Student: The target is uracil phosphoribosyltransferase from Lactobacillus delbrueckii subsp. bulgaricus.

Target sequence: MGKFTVLNHPLIQHKLTIIRRKETGSNEFRRIVGEIAGLMTYEITRDLPLQDVEIETPMGKTVQKELAGKKLTIVPILRAGMGMVNGVLEMIPSAKVGVVGMYRDEETLKPVEYFFKVPKDVTERECLVVDPMLATGGSANLAIEALKKRGVTDIKLAVLVAAPEGVKAVQDEHPDVDIYAAALDDKLLPNGYIFPGLGDAGDRIFGTK

Starting minibinder: GREEANARLERLYIRALDKFFDEVEDDDDQTRVFNQLFRLYMESEDDPALYAELAEFMEEFLASDDDPVEMFDAFVERLQQ

A model of the two together, with the target as the first chain:
Amino acid sequence: MGKFTVLNHPLIQHKLTIIRRKETGSNEFRRIVGEIAGLMTYEITRDLPLQDVEIETPMGKTVQKELAGKKLTIVPILRAGMGMVNGVLEMIPSAKVGVVGMYRDEETLKPVEYFFKVPKDVTERECLVVDPMLATGGSANLAIEALKKRGVTDIKLAVLVAAPEGVKAVQDEHPDVDIYAAALDDKLLPNGYIFPGLGDAGDRIFGTK
Amino acid sequence: GREEANARLERLYIRALDKFFDEVEDDDDQTRVFNQLFRLYMESEDDPALYAELAEFMEEFLASDDDPVEMFDAFVERLQQ
């Protein structure tokens, strides 16, 4: 069974407070989202397998460790998830970047097309789905389902703030997926926003209203 | 406005990414190109000149049958002058 982990490292908590502040502007918000994503990546990868490798340092030959196992694909959920990608890439530059999202018909306002673009070798890789917000869990569940339909078996979800409702929704539908959050907040409001949350992460990352 | 510019670049980026996934076969080239393209895309949010250059590149790339890695490397070289 997958686990739900809150990454409560003091540095993550400190940076999260900065982006929670309503006065934090989009440039700083985006930068700090990336910093938190990098710190979370460090924690999320604790159990990655290692293998021996012979190397030569300036002082001579030695056996050291390198990462073994599957390479990573980062799967941001459009739009806000894109803000986390650079932070992960700073830690794991060998990762590839995919994308999941949906657009809607501007006249009817209903979804017209589901975007799911991943590397051809995604079935051979571990996938880290990222989104700043885990609110209802609908988008996360859709992304995870799309990956499973492609044959991906190693999926993790990383978010900045989660509502209990969203965590439960993902655990109910995908009990095999590990969920990592920088914070578990109190609840969803009737309007679908996380309380206390941080507002609309996409708007804050991209400088829109 | 800004929302319209963001939406336009996002659509170009998604289409460009899809084409790179389809046409670039070498794993190291895929990784290098995807990561750098993504970084340029995010940097363009605060850099109107980069936004214009990147949008133009992606439109050219989507219309071209030229080698995708060569096109991308030439674009990056132009950005560095």

Tutor: Every structure and outcome here is computed, not measured in an assay.

Student: What happens to binding with E to Y at binder position 45?

Tutor: Predicted binding increases, making this variant the baseline. E45 rests against the target's F206; tyrosine keeps that contact and also reaches the target's R30. Its ring plausibly suits these flat side chains better.

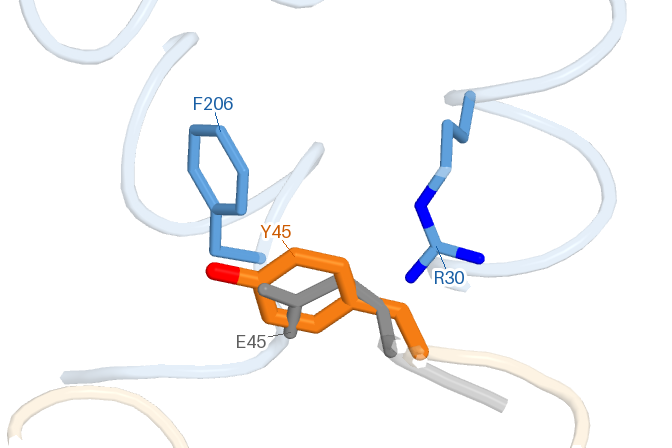
E to Y at position 45, with the old side chain gray, the new one orange, and target R30 and F206 blue. Each close-up shows one of several predicted models, with close polar atoms joined by dashes; the description keeps to bonds found in a majority of the models.

Student: Do D to L at position 27 and N to A at position 35 together strengthen or weaken the complex?

Tutor: They strengthen it greatly in the prediction, and both carry forward. Leucine trades a salt bridge with target K96 for packing against K96 and P119, and removes a negative charge near target D121. N35 touches target L89 and hydrogen-bonds to the P93 and A95 backbone; A35 instead bonds through its backbone to target N86. The binder also shifts, and neither mutation can be credited alone.

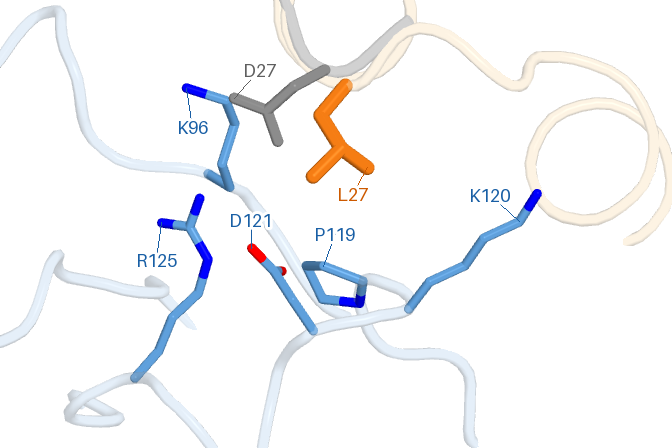
D to L at position 27, with the old binder overlaid on the new pose, near target K96, P119 and D121.

Student: How would you characterise F to V at position 21?

Tutor: Very unfavourable: predicted binding suffers badly. F21 lies against target K117 and V118, whereas with valine the binder cannot be placed reliably. Valine is probably too short to fill that space.

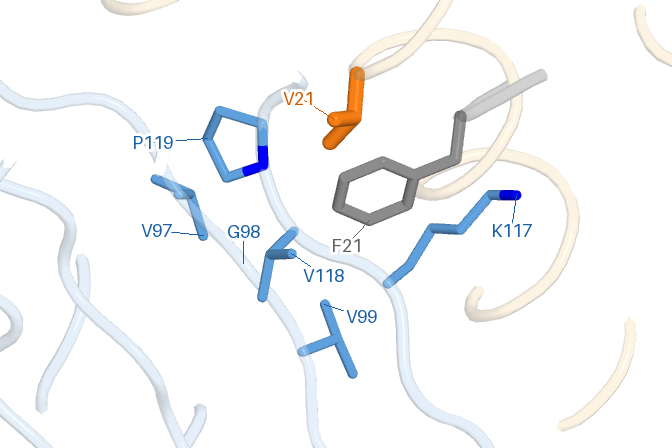
F to V at position 21, beside target K117 and V118.

Student: Is Q to R at position 30 an improvement?

Tutor: No, a large predicted regression. Q30 only grazes target V97 and P119, yet arginine leaves the binding arrangement uncertain. A longer, positive side chain may fit poorly near target K120.

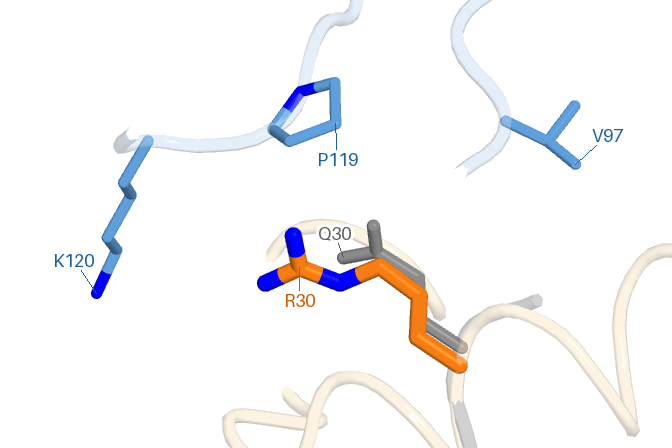
Q to R at position 30, near target V97, P119 and K120.

Student: Is binding lost with Y to F at position 45?

Tutor: Yes, modelled binding declines sharply. In the baseline, Y45 contacts target F206 and T208; with phenylalanine, no convincing complex emerges. The hydroxyl seems to matter, though the contacts don't show why.

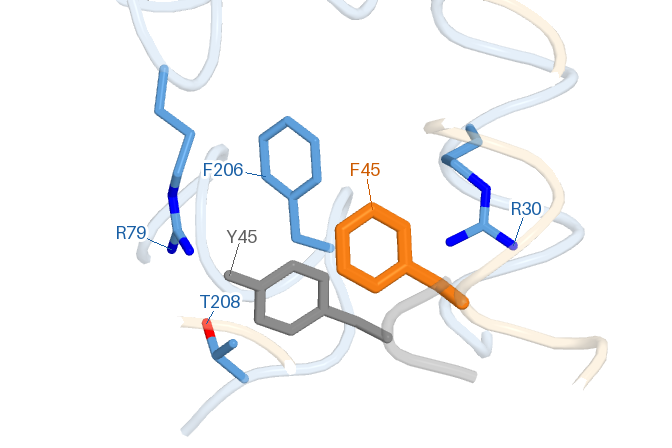
Y to F at position 45, beside target F206 and T208.

Student: Would you expect E to D at position 43 to bind less well than the baseline?

Tutor: Yes, weaker binding is expected. E43 brushes target R30, while the shorter aspartate makes no consistent contact. Elsewhere, contacts with target V118, N86 and P76 disappear as new salt bridges form, so the cause is unclear.

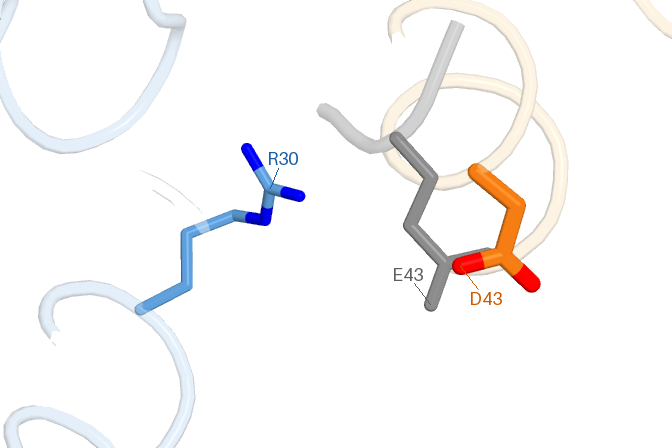
E to D at position 43, near target R30.

Student: What does L to W at position 27 do to binding?

Tutor: Predicted binding decreases steeply. Leucine fits against target K96 and P119, but tryptophan yields no dependable placement, suggesting its ring is too bulky here.

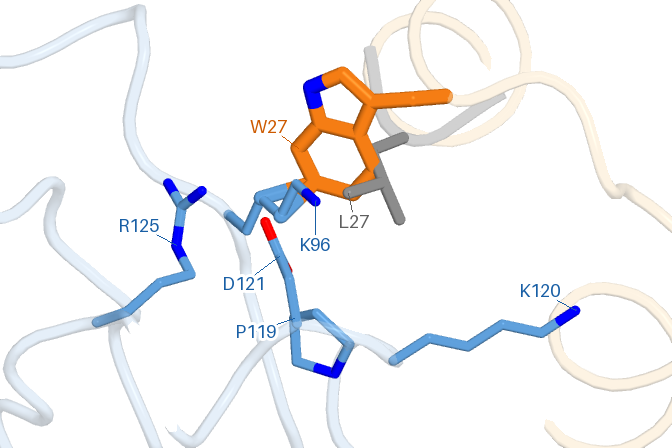
L to W at position 27, beside target K96 and P119.

Student: Does L to E at position 27 strengthen or weaken the complex?

Tutor: It weakens the modelled complex greatly. Glutamate keeps leucine's packing partners, adding a salt bridge to target K96 and a hydrogen bond to the target's K120 backbone. However, it returns negative charge near target D121. Repulsion and the cost of shedding water may outweigh the new bonds.

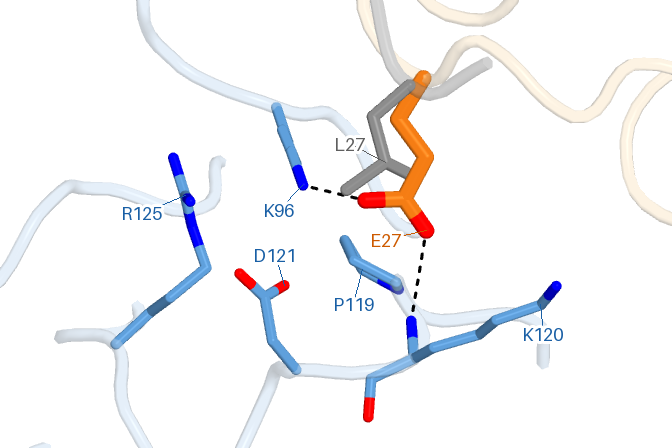
L to E at position 27, near target K96, K120 and D121.

Student: What is the effect of F to M at position 38?

Tutor: Favourable: predicted binding improves, and this becomes the baseline. Phenylalanine touches target P76, M82, V85, V97 and V99; methionine keeps only M82 and V85. The contacts don't explain the gain, though a flexible chain may settle more easily on this hydrophobic patch.

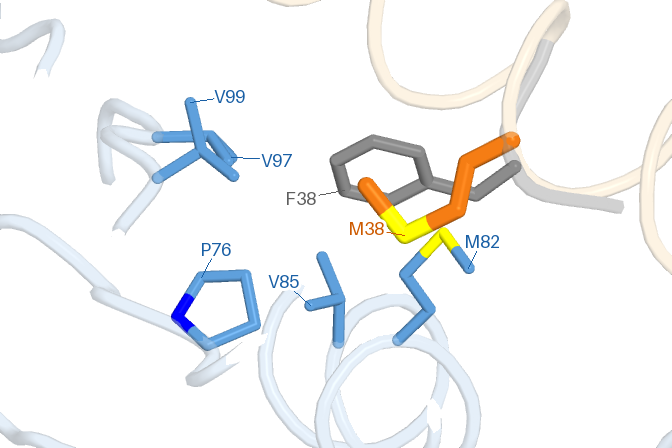
F to M at position 38, among target P76, M82, V85, V97 and V99.

Student: Does F to I at position 34 improve on that?

Tutor: Yes, it is a predicted improvement and is kept. F34 presses on target V97, which isoleucine only skims, while the binder's F21 now reaches V97. The smaller residue may give F21 room.

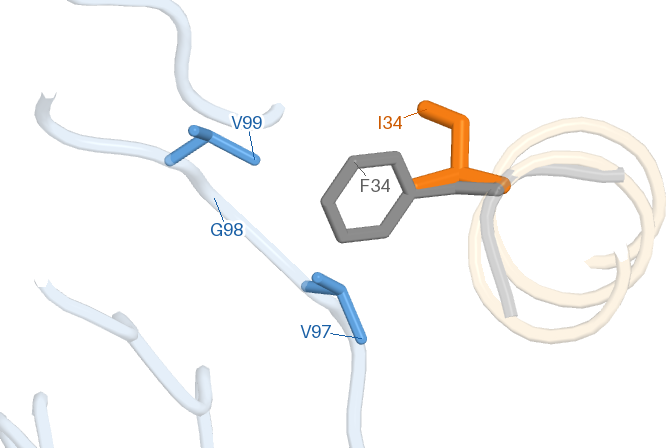
F to I at position 34, near target V97, G98 and V99.

Student: Is any binding lost with A to W at position 35?

Tutor: Yes, predicted binding declines slightly, so alanine stays. Where alanine offers a backbone hydrogen bond to target N86, tryptophan bonds to N86 and leans on it and L89. But the binder's F21 loses target V97 and its L27 loses target K120, perhaps offsetting that.

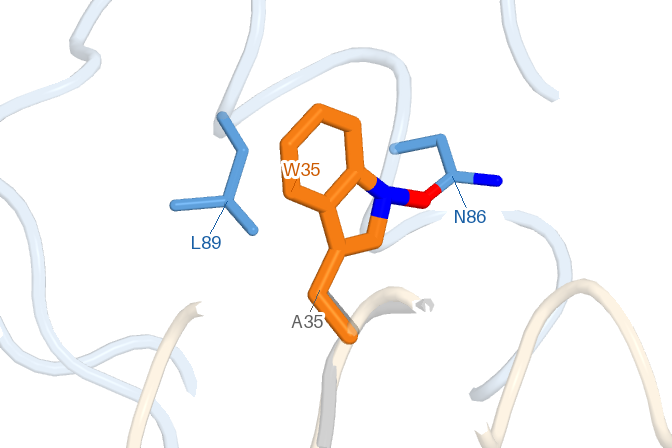
A to W at position 35, beside target N86 and L89.

Student: Should I anticipate weaker binding from D to S at position 18?

Tutor: No, comparable binding is expected, and the baseline stands. Serine retains aspartate's contact with target F115 but drops the salt bridge to target K117, which therefore looks dispensable.

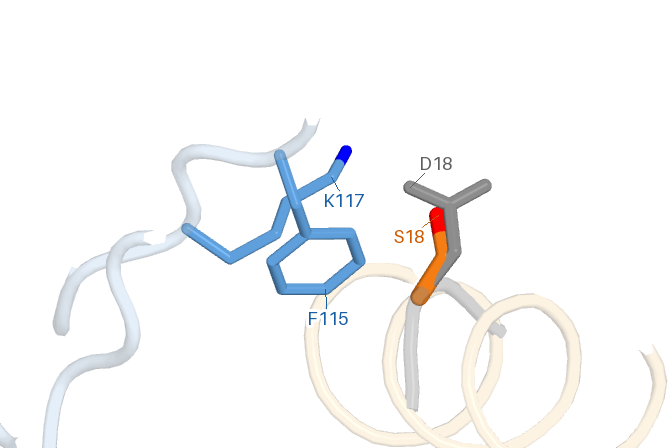
D to S at position 18, beside target F115 and K117.

Student: What happens with R to Q at position 39 plus A to E at position 63?

Tutor: Predicted binding stays about level, and neither is kept. Both residues at 39 make only glancing contact with target N86, and neither at 63 engages the target consistently.

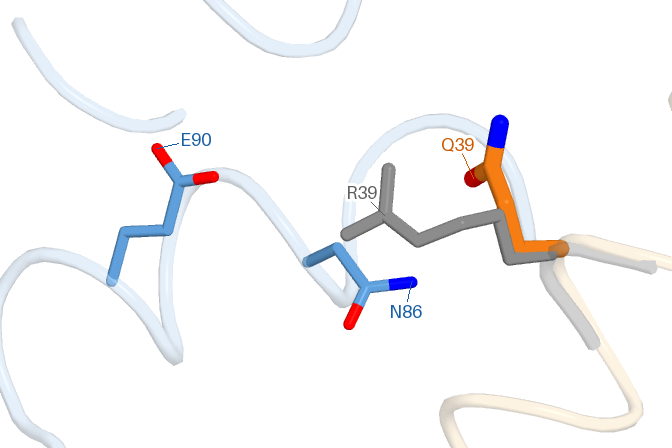
R to Q at position 39, near target N86 and E90.

Student: Does D to T at position 46 make the complex stronger or weaker?

Tutor: Neither appreciably, by the prediction, so D46 remains. Aspartate hydrogen-bonds to target S26 and pairs with the charge of target R30; threonine hydrogen-bonds to target N27 and R30. One polar arrangement apparently substitutes for another.

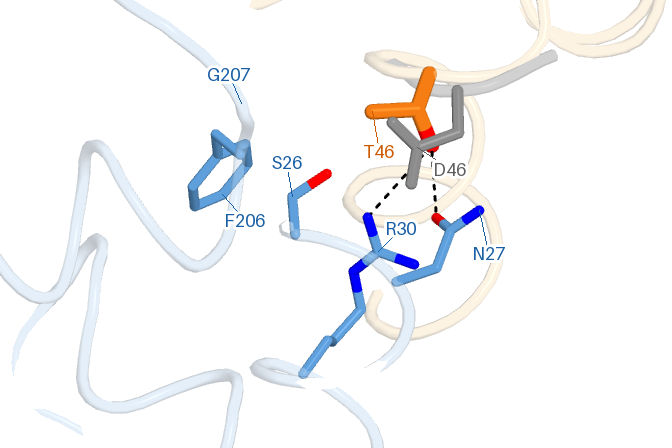
D to T at position 46, near target S26, N27 and R30.

Student: How would you characterise F to E at position 21 with M to Y at position 42?

Tutor: Very unfavourable: computed binding suffers greatly. F21 spans target V97, G98, V99, F115, K117 and V118. Glutamate keeps only F115 and K117, forming a salt bridge with the latter but sitting near the target's negative E113. Tyrosine retains methionine's partners, target R30, M82, G83, I205 and F206, and the binder shifts. Losing F21 is the likelier cause, given the valine result, but the mutations aren't tested separately.

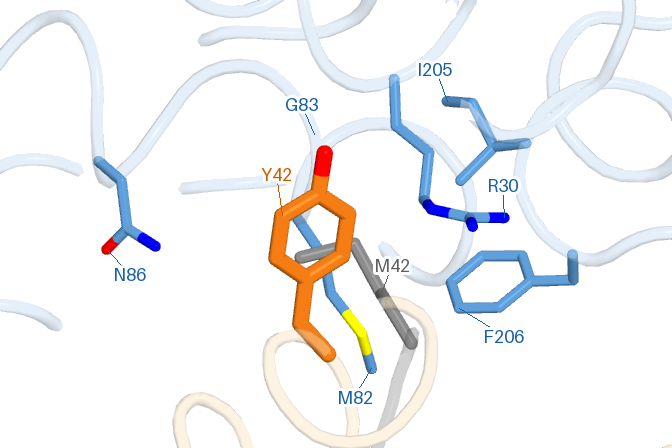
M to Y at position 42, among target R30, M82, G83, I205 and F206.

Student: Which design is best overall?

Tutor: The one carrying L27, I34, A35, M38 and Y45, predicted to bind far better than the start.

Its sequence: GREEANARLERLYIRALDKFFDEVEDLDDQTRVIAQLMRLYMESYDDPALYAELAEFMEEFLASDDDPVEMFDAFVERLQQ

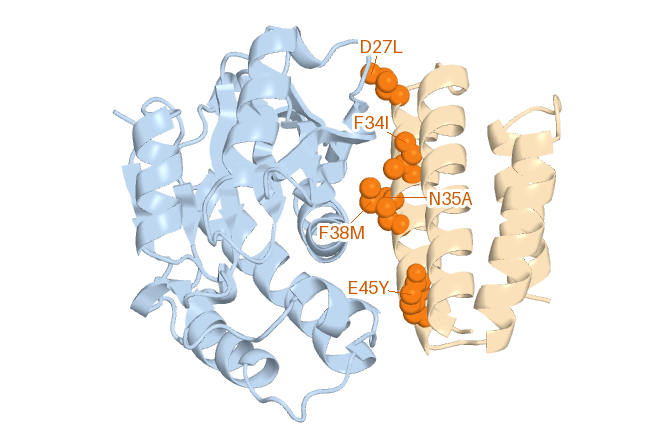
The final complex, with the target pale blue, the binder pale orange, and side chains differing from the start as orange spheres.

Student: What does this target want from a binder?

Tutor: The predictions favour two helices presenting a largely hydrophobic face. On the binder, that means a large aromatic at 21 against the target's V97 to V99 and F115 to V118 stretches, a medium nonpolar residue at 27 against target K96 and P119, and tyrosine at 45 against target F206 and T208. Isoleucine at 34 and methionine at 38 beat phenylalanine, and alanine at 35 slightly beats tryptophan. The salt bridges from 18 and 46 each appear replaceable.

They argue against shrinking F21, placing an acid or tryptophan at 27, putting arginine at 30, shortening E43, or removing the hydroxyl of Y45.